Researcher: How does a small helical binder grip a site that mixes hydrophobic side chains, an acidic glutamate and exposed loop backbone? The target is a ferredoxin from the Terrabacteria group.

Target sequence: MLRARVDRQRCIGAGTCITLAPTAFDWLKGEFLKADVVDTGSVDEEQLREAAFSCPTAAIIIEEVEELLPWQLRSSGVKAPRRIMATFMFTDIVNSTNLIEAIGDEAWESVLRWHNEALRGLFNAHRGEEIDNPGDGFFVSFESPDAALACAVAIQRKLTEHRQTAGFAPQIRIGVHGSSASVVGKSLAGKGVHEAARIAAQANGGEILASVETVTGTAFTGSSPKTLTLKGISEPMDVVRVDWK

Starting minibinder: SYEEIAEEMLKEAREFFKENGISEELAQYFERYVRKLLARYKRGEIPSEERLREAFKALLSSFAP

Structure prediction before any mutation:
């Protein structure tokens, strides 16, 4: 269980913690321009850490504390969900409904089997871990932005080559975003996972969209950044269309 | 008319394949899918020309380089 406290000597009243987590932090009563912790339980662990990291003087201290009453809370083996940093990739077949209508269910099933096998081969080649396969899409986790972007490029190139040499491959859109997530069973959860999914939803067929932060520092290049307002996410995100041809 | 729509779509498909360097053998293979799509439209399984056009676009994009 995480707790936060404010080092009053370091705090300069920047207020970024209050802006990012207004239910967990507020102005200290009776003090000029000092922040105070109000309710760390009002936000999830990721939001709490982000608010703390926003502080320009690192005045917010995050501690793992036990709220053990001497006899009730001695089960010290229970830990907060583990958090990881990863790069997430979402893929989706564009216009699948129209394509199914065009070729019929039997042909679609054959196409989907080939598609899934081809993509899974590339995930393995780039050390990607398949987290989920909802419908005709994939949710994959990678150790680094470079691995995820290399895989995304390889996928688009493989599908293009297949159309040219062996006939038929659906158009897909790909979104890539690096962030933190909580490990929940065999899955991953958190704001960054939702952000990656929303970025993918904005891509057109044949595109790879990635957050600027994910592409920065890699060997990959792309379009000028574009600011997107994503449904269900209040803050806009800067994304680029990654070059892959 | 159905016949006019079918002729236009098949002609468009052939021109698309030629412009994109798709071999005649592969183009004939793809035309079978277009003809199957048109047959389903004729039978009423695709309820409008708009839906037919969207399905045709999705089909062509899956053959595009």
């Amino acid at each position: 269980m995480l707790r936060a406290r404010v080092d009053r000597q370091r705090c300069i009243g920047a207020g970024t913690c209050i802006t990012l987590a207004p239910t967990a932090f507020d102005w200290l009563k009776g003090e000029f321009l000092k922040a105070d912790v109000v309710d760390t339980g009002s936000v999830d662990e990721e939001q709490l850490r982000e608010a703390a990291f926003s502080c320009p003087t690192a005045a917010i201290i995050i501690e793992e504390v036990e709220e053990l009453l001497p006899w009730q809370l001695r089960s010290s083996g229970v830990k907060a969900p583990r958090r990881i940093m990863a790069t997430f990739m979402f893929t989706d077949i564009v216009n699948s409904t129209n394509l199914i209508e065009a070729i019929g269910d039997e042909a679609w099933e054959s196409v989907l089997r080939w598609h899934n096998e081809a993509l899974r081969g590339l995930f393995n080649a780039h050390r990607g871990e398949e987290i989920d396969n909802p419908g005709d899409g994939f949710f994959v986790s990678f150790e680094s932005p470079d691995a995820a972007l290399a895989c995304a490029v390889a996928i688009q190139r493989k599908l293009t080559e297949h159309r040219q040499t062996a006939g038929f491959a659906p158009q897909i859109r790909i979104g890539v975003h690096g962030s933190s997530a909580s490990v929940v069973g065999k899955s991953l959860a958190g704001k960054g996972v939702h952000e990656a999914a929303r970025i993918a939803a904005q891509a057109n067929g044949g595109e790879i969209l990635a957050s600027v932060e994910t592409v920065t520092g890699t060997a990959f290049t792309g379009s000028s950044p574009k600011t997107l307002t994503l449904k269900g996410i209040s803050e806009p995100m800067d994304v680029v269309r990654v070059d892959w041809k | 008319s159905y016949e006019e729509i079918a002729e236009e779509m098949l002609k468009e498909a052939r021109e698309f394949f030629k412009e994109n360097g798709i071999s005649e053998e592969l183009a004939q293979y793809f035309e079978r899918y277009v003809r199957k799509l048109l047959a389903r439209y004729k039978r009423g399984e695709i309820p409008s020309e708009e839906r037919l056009r969207e399905a045709f676009k999705a089909l062509l994009s899956s053959f595009a380089p």

Modeller: It has to combine packing with polar pairing. The binder's second and third helices face a helical stretch of the target, N98 to I103, and a loop, G167 to Q171. The binder has 65 residues, so any higher number belongs to the target. All the structures and binding outcomes here are computed, and none is measured.

Researcher: Binder R40 hydrogen-bonds to the backbone of target E101, while E54 grazes N98. Which way does binding move with R40H+E54R?

Modeller: Downward, in the prediction, so the starting design remains the parent, the best design so far. The variant has no reliable pose. Histidine may be too short to replace arginine's hydrogen bond, but the two mutations' effects can't be separated.

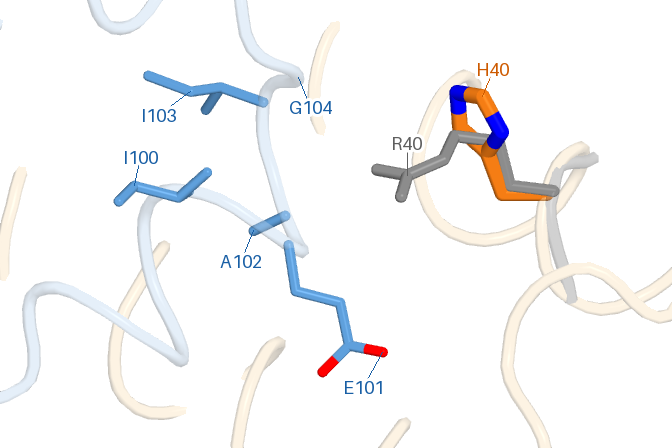
R40H laid onto the parent's pose near target E101 and A102, with the old side chain gray, the new one orange and target residues blue. Only one of the repeated predictions is pictured each time, with dashes for its possible hydrogen bonds; the text goes by what most predictions agree on, which may be fewer bonds.

Researcher: Y29 in helix 2 has no lasting target contact, and I46, in a loop, rests against E101. Is binding impaired by Y29K+I46V?

Modeller: Not at all; it's predicted to improve, and this becomes the parent. K29 hydrogen-bonds to the backbone of A166, while V46 stays against E101. Lysine's flexible amine suits an exposed carbonyl, which may explain the gain, though neither mutation is tested alone.

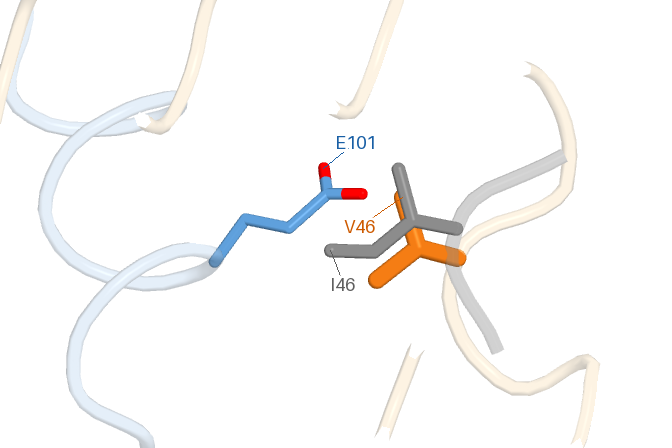
I46V beside target E101.

Researcher: In helix 3, R51 forms a salt bridge with E101 and L59 leans on F168. Does R51Y+L59V bind more tightly than the parent?

Modeller: No, far less tightly by prediction, and the parent stays. No dependable pose emerges. Tyrosine cannot supply the positive charge, and valine has less reach toward the aromatic ring, so either could contribute.

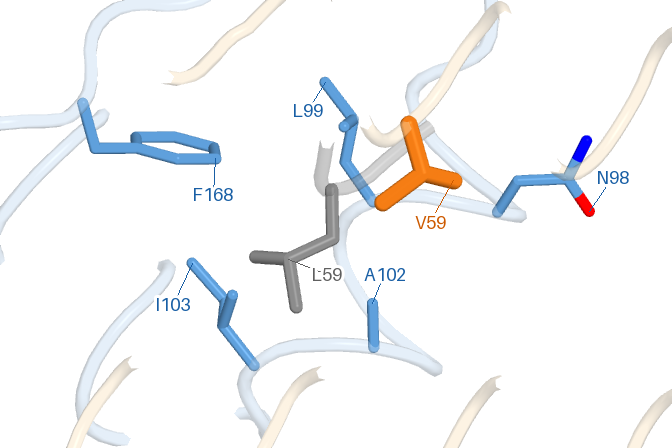
L59V with target L99, I103 and F168.

Researcher: What about R51K+F63H? R51 pairs with E101, and F63 lies against G167 and F168. In which direction does binding go?

Modeller: Predicted binding deteriorates, so neither is kept. K51 loses the salt bridge and only brushes N98, and V46 leaves E101. H63 retains the loop packing and adds a hydrogen bond to the G167 backbone. Positive charge alone may be insufficient at 51, although the more polar ring at 63 could also carry a cost.

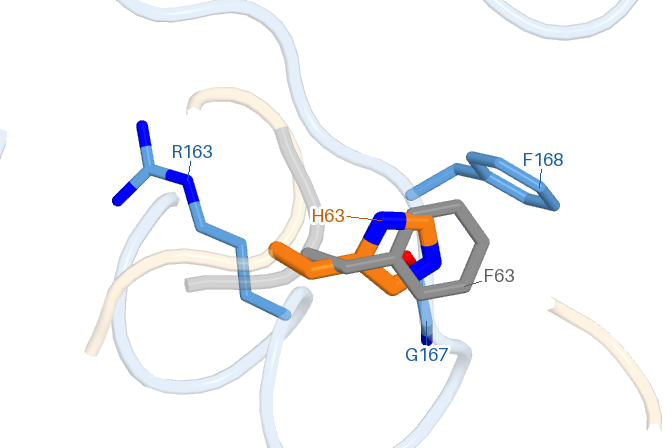
F63H near target R163, G167 and F168.

Researcher: A58 sits against N98 and L99, and L59 against F168. Does A58N+L59Y impair binding?

Modeller: Yes, severely in the model, and the parent is unchanged. With no trustworthy pose, I can only infer that larger, more polar side chains fit poorly where helix 3 approaches these largely hydrophobic residues.

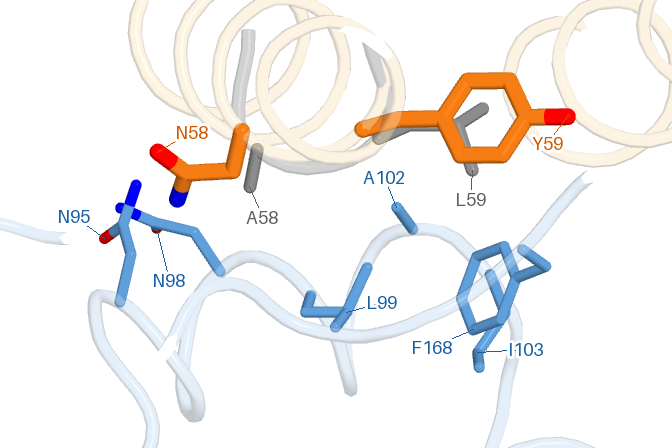
A58N+L59Y laid onto the parent's pose near target N98, L99 and F168.

Researcher: K29 bonds to the A166 backbone, L37 contacts A102, and A64, in the tail, skims R163 and Q171. Is K29W+L37F+A64Q a tighter binder than the parent?

Modeller: No, it's predicted to be much weaker and is dropped. It cannot be placed with confidence. Losing lysine's amine or crowding A102 with a ring might be responsible, but the individual effects are unresolved.

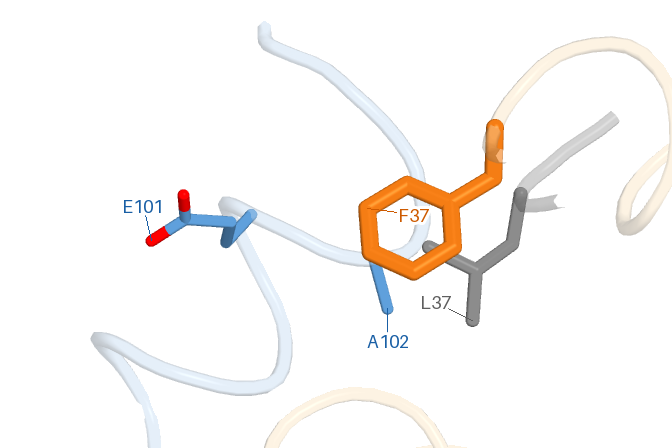
L37F beside target E101 and A102.

Researcher: L26 touches G167, L37 touches A102, and A55 nestles against E101 and A102. Where does L26F+L37Q+A55Q take binding?

Modeller: Sharply downward in the prediction, again without a credible pose, so the parent stands. The glutamines put polar groups where nonpolar side chains meet the methyl of A102, which plausibly spoils the fit. The bulkier F26 may contribute too.

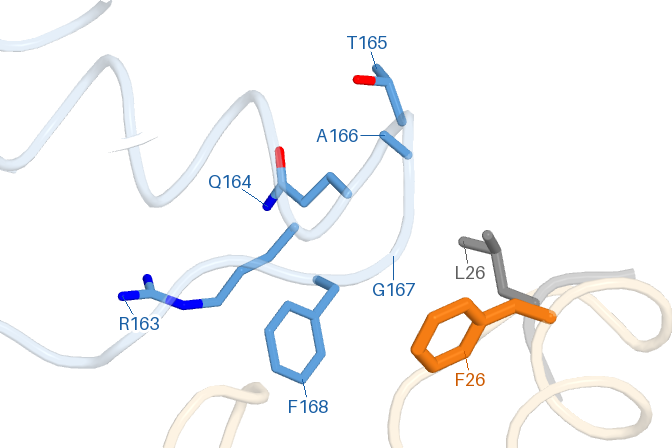
L26F laid onto the parent's pose by target Q164, A166 and G167.

Researcher: L26 meets G167, and E54 hardly reaches N98. Does binding suffer with L26I+E54A?

Modeller: No, predicted binding is about the same, and the parent is retained. I26 still meets G167, and A54 is just as marginal at N98. This suggests that the leucine isomer is tolerated and the glutamate contributes little.

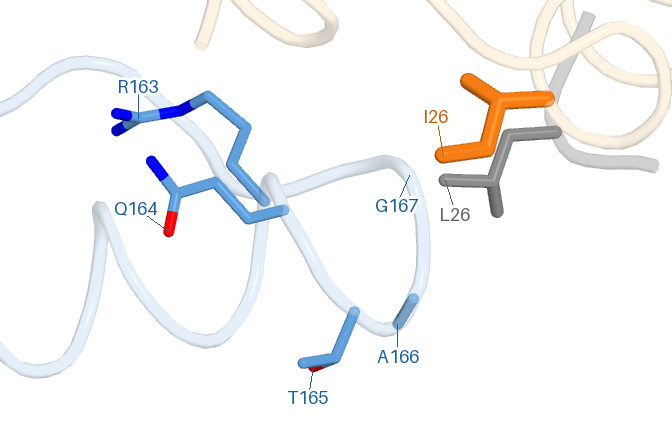
L26I alongside target R163 through G167.

Researcher: Loop residue P47 grazes E101, and A55 contacts E101 and A102. S62 touches F168 and shares a backbone-to-backbone hydrogen bond with A169. Does P47K+A55N+S62Y bind more tightly?

Modeller: No, less tightly as modelled, so it is set aside. K47 has no stable contact, while N55 hydrogen-bonds to N98 and E101. Y62 keeps the A169 bond, adds one to the V94 backbone, and spreads over L99 and F168 through Q171. However, V46 loses E101 and A58 loses L99. The larger side chains may gain their contacts by displacing existing packing.

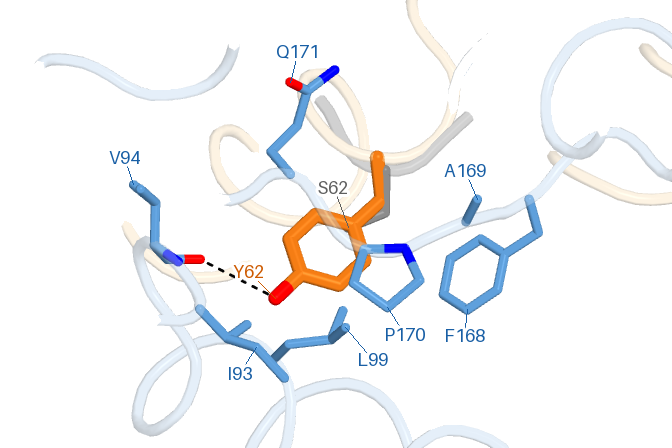
S62Y among target V94, L99 and F168 through Q171.

Researcher: R40 bonds to the backbone of E101, and V46 rests on that same residue. Which direction does R40F+V46K send binding?

Modeller: Steeply downward, the model predicts, so the parent stays. There is no reliable pose to inspect. Phenylalanine's side chain cannot donate a hydrogen bond, and both variants that replace R40 fare worse. That suggests arginine matters, although each carries another mutation.

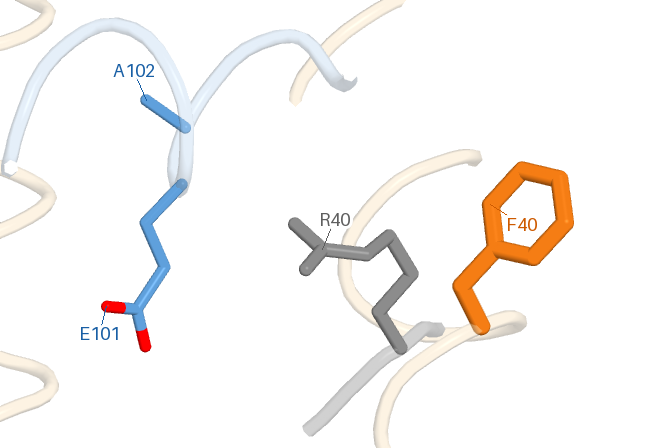
R40F laid onto the parent's pose beside target E101 and A102.

Researcher: The parent still has L26 against G167 and E54 just brushing N98. Is binding impaired by L26I+E54P?

Modeller: No, it's predicted to be enhanced, and this is the new parent. I26 contacts Q164 as well as G167, P54 settles against N98, and R40 gains a hydrogen bond to the A102 backbone. Since L26I+E54A is about neutral, proline makes the difference in this background. Its rigid ring may shape the early part of helix 3 while providing a packing surface.

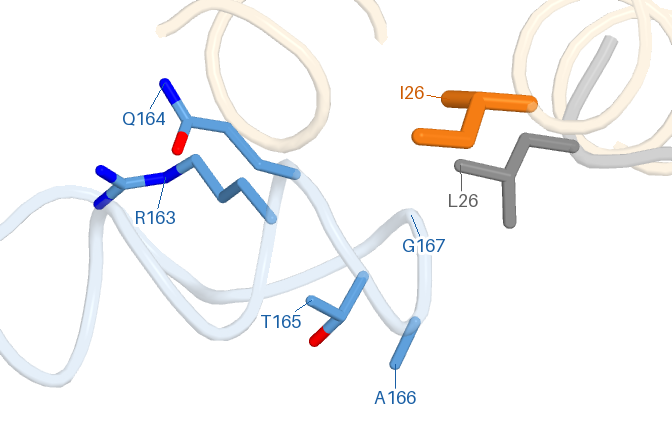
L26I with target Q164, A166 and G167.

Researcher: Neither I22, in a loop, nor E31, in helix 2, steadily touches the target. Does I22L+E31M bind more tightly than the parent?

Modeller: No, about as tightly by prediction, so it isn't carried forward. L22 and M31 also lack steady contacts, consistent with positions outside the interface.

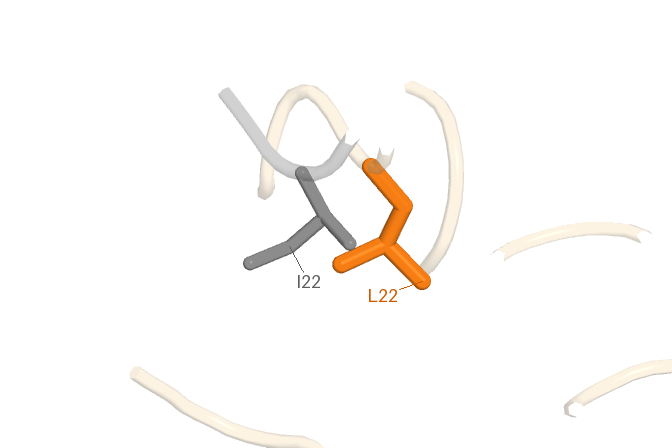
I22L, with no target residue near enough to draw.

Researcher: Y33 lies against I103, S61 makes a backbone hydrogen bond to Q171, and A64 skims R163 and Q171. How does binding shift with Y33M+S61D+A64R?

Modeller: Upward: predicted binding improves, and all three enter the parent. M33 contacts F168 instead of I103, D61 keeps the backbone bond, and R64 remains peripheral. Flexible methionine often fits well against aromatic rings, but the new charges could matter too, so no single mutation earns the credit.

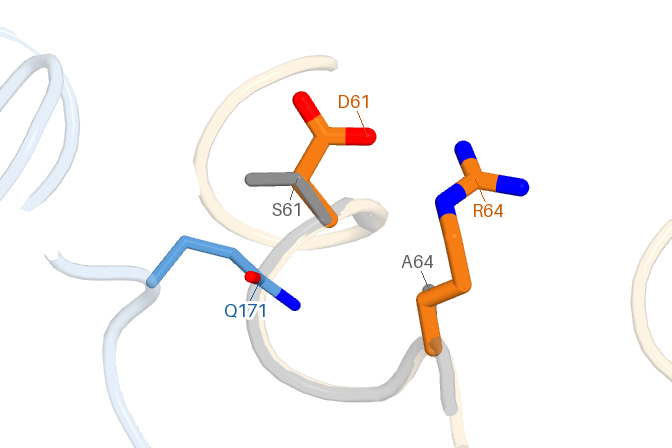
S61D+A64R near target Q171.

Researcher: F17 in helix 1 has no persistent target contact. Does F17A weaken binding?

Modeller: No, computed binding strengthens, and the variant becomes the parent. A17 has no steady contact either, but I26 now reaches A166. Removing the ring may let the binder's helices settle differently, an indirect effect that the contacts can't establish.

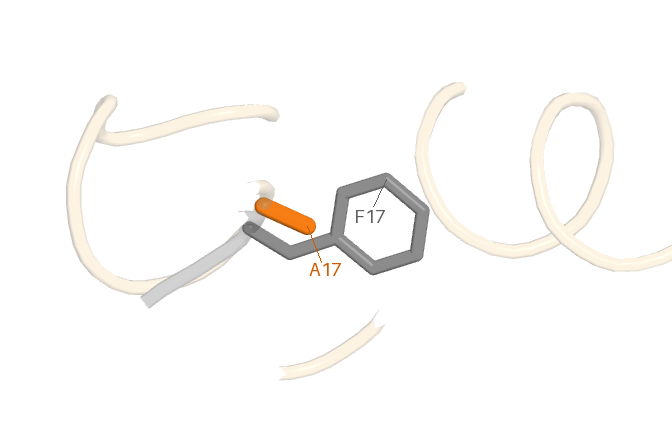
F17A, with no target residue close enough to show.

Researcher: F56 in helix 3 also lacks a steady target contact. Does F56V bind more tightly than the parent?

Modeller: No, it's expected to bind less tightly, so F56 stays. V56 makes no lasting contact, I26 trades A166 for Q164, and R64 gains a backbone hydrogen bond to Q171. These shifts don't clearly explain the loss. Perhaps the ring supports the binder's own core.

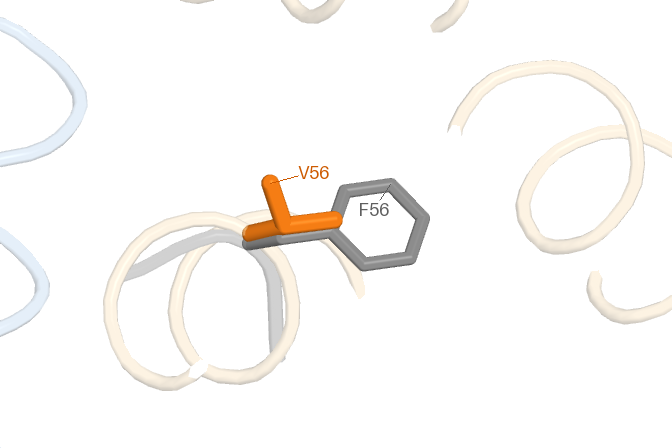
F56V, with no target residue within drawing range.

Researcher: Which design comes out best overall?

Modeller: The one carrying F17A+L26I+Y29K+Y33M+I46V+E54P+S61D+A64R. It is predicted to bind far better than the start, with a confidently modelled interface.

Final sequence: SYEEIAEEMLKEAREFAKENGISEEIAQKFERMVRKLLARYKRGEVPSEERLRPAFKALLDSFRP

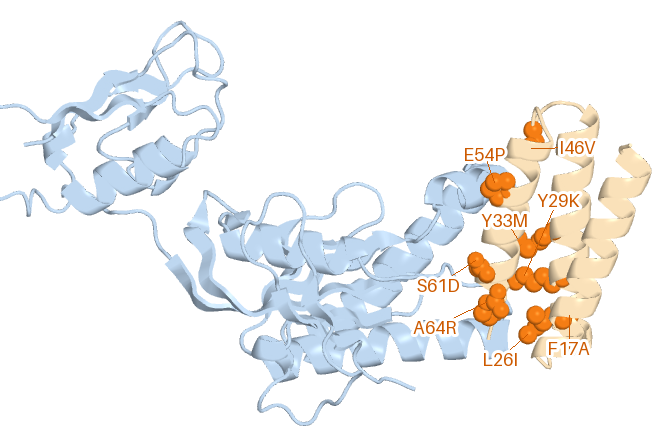
The whole final complex, with the target pale blue, the binder pale orange and side chains that differ from the start as orange spheres.

Researcher: So what does this target want from a binder?

Modeller: At the target's helical stretch, the predictions favor long, positive donors: binder R51 for the charge of E101, and R40 for the backbone of E101 and A102. Around them they favor modestly sized nonpolar residues, with L37, V46 and A55 against E101 or A102, P54 against N98, and A58 against N98 and L99.

Around the target's loop, they favor hydrophobic cover from I26 at A166 and G167, and from M33, L59 and F63 at F168. Hydrogen bonds complete the grip, from K29 to the A166 backbone and from the backbones of D61 and S62 to Q171 and A169. Away from the interface, they prefer alanine at 17 and phenylalanine at 56.

Most mutations come in groups, so the cautions are tentative. The predictions argue against replacing R40 or R51, putting larger polar side chains at 55 or 58, swapping out L37 or L59, and gaining new contacts at the expense of existing close packing.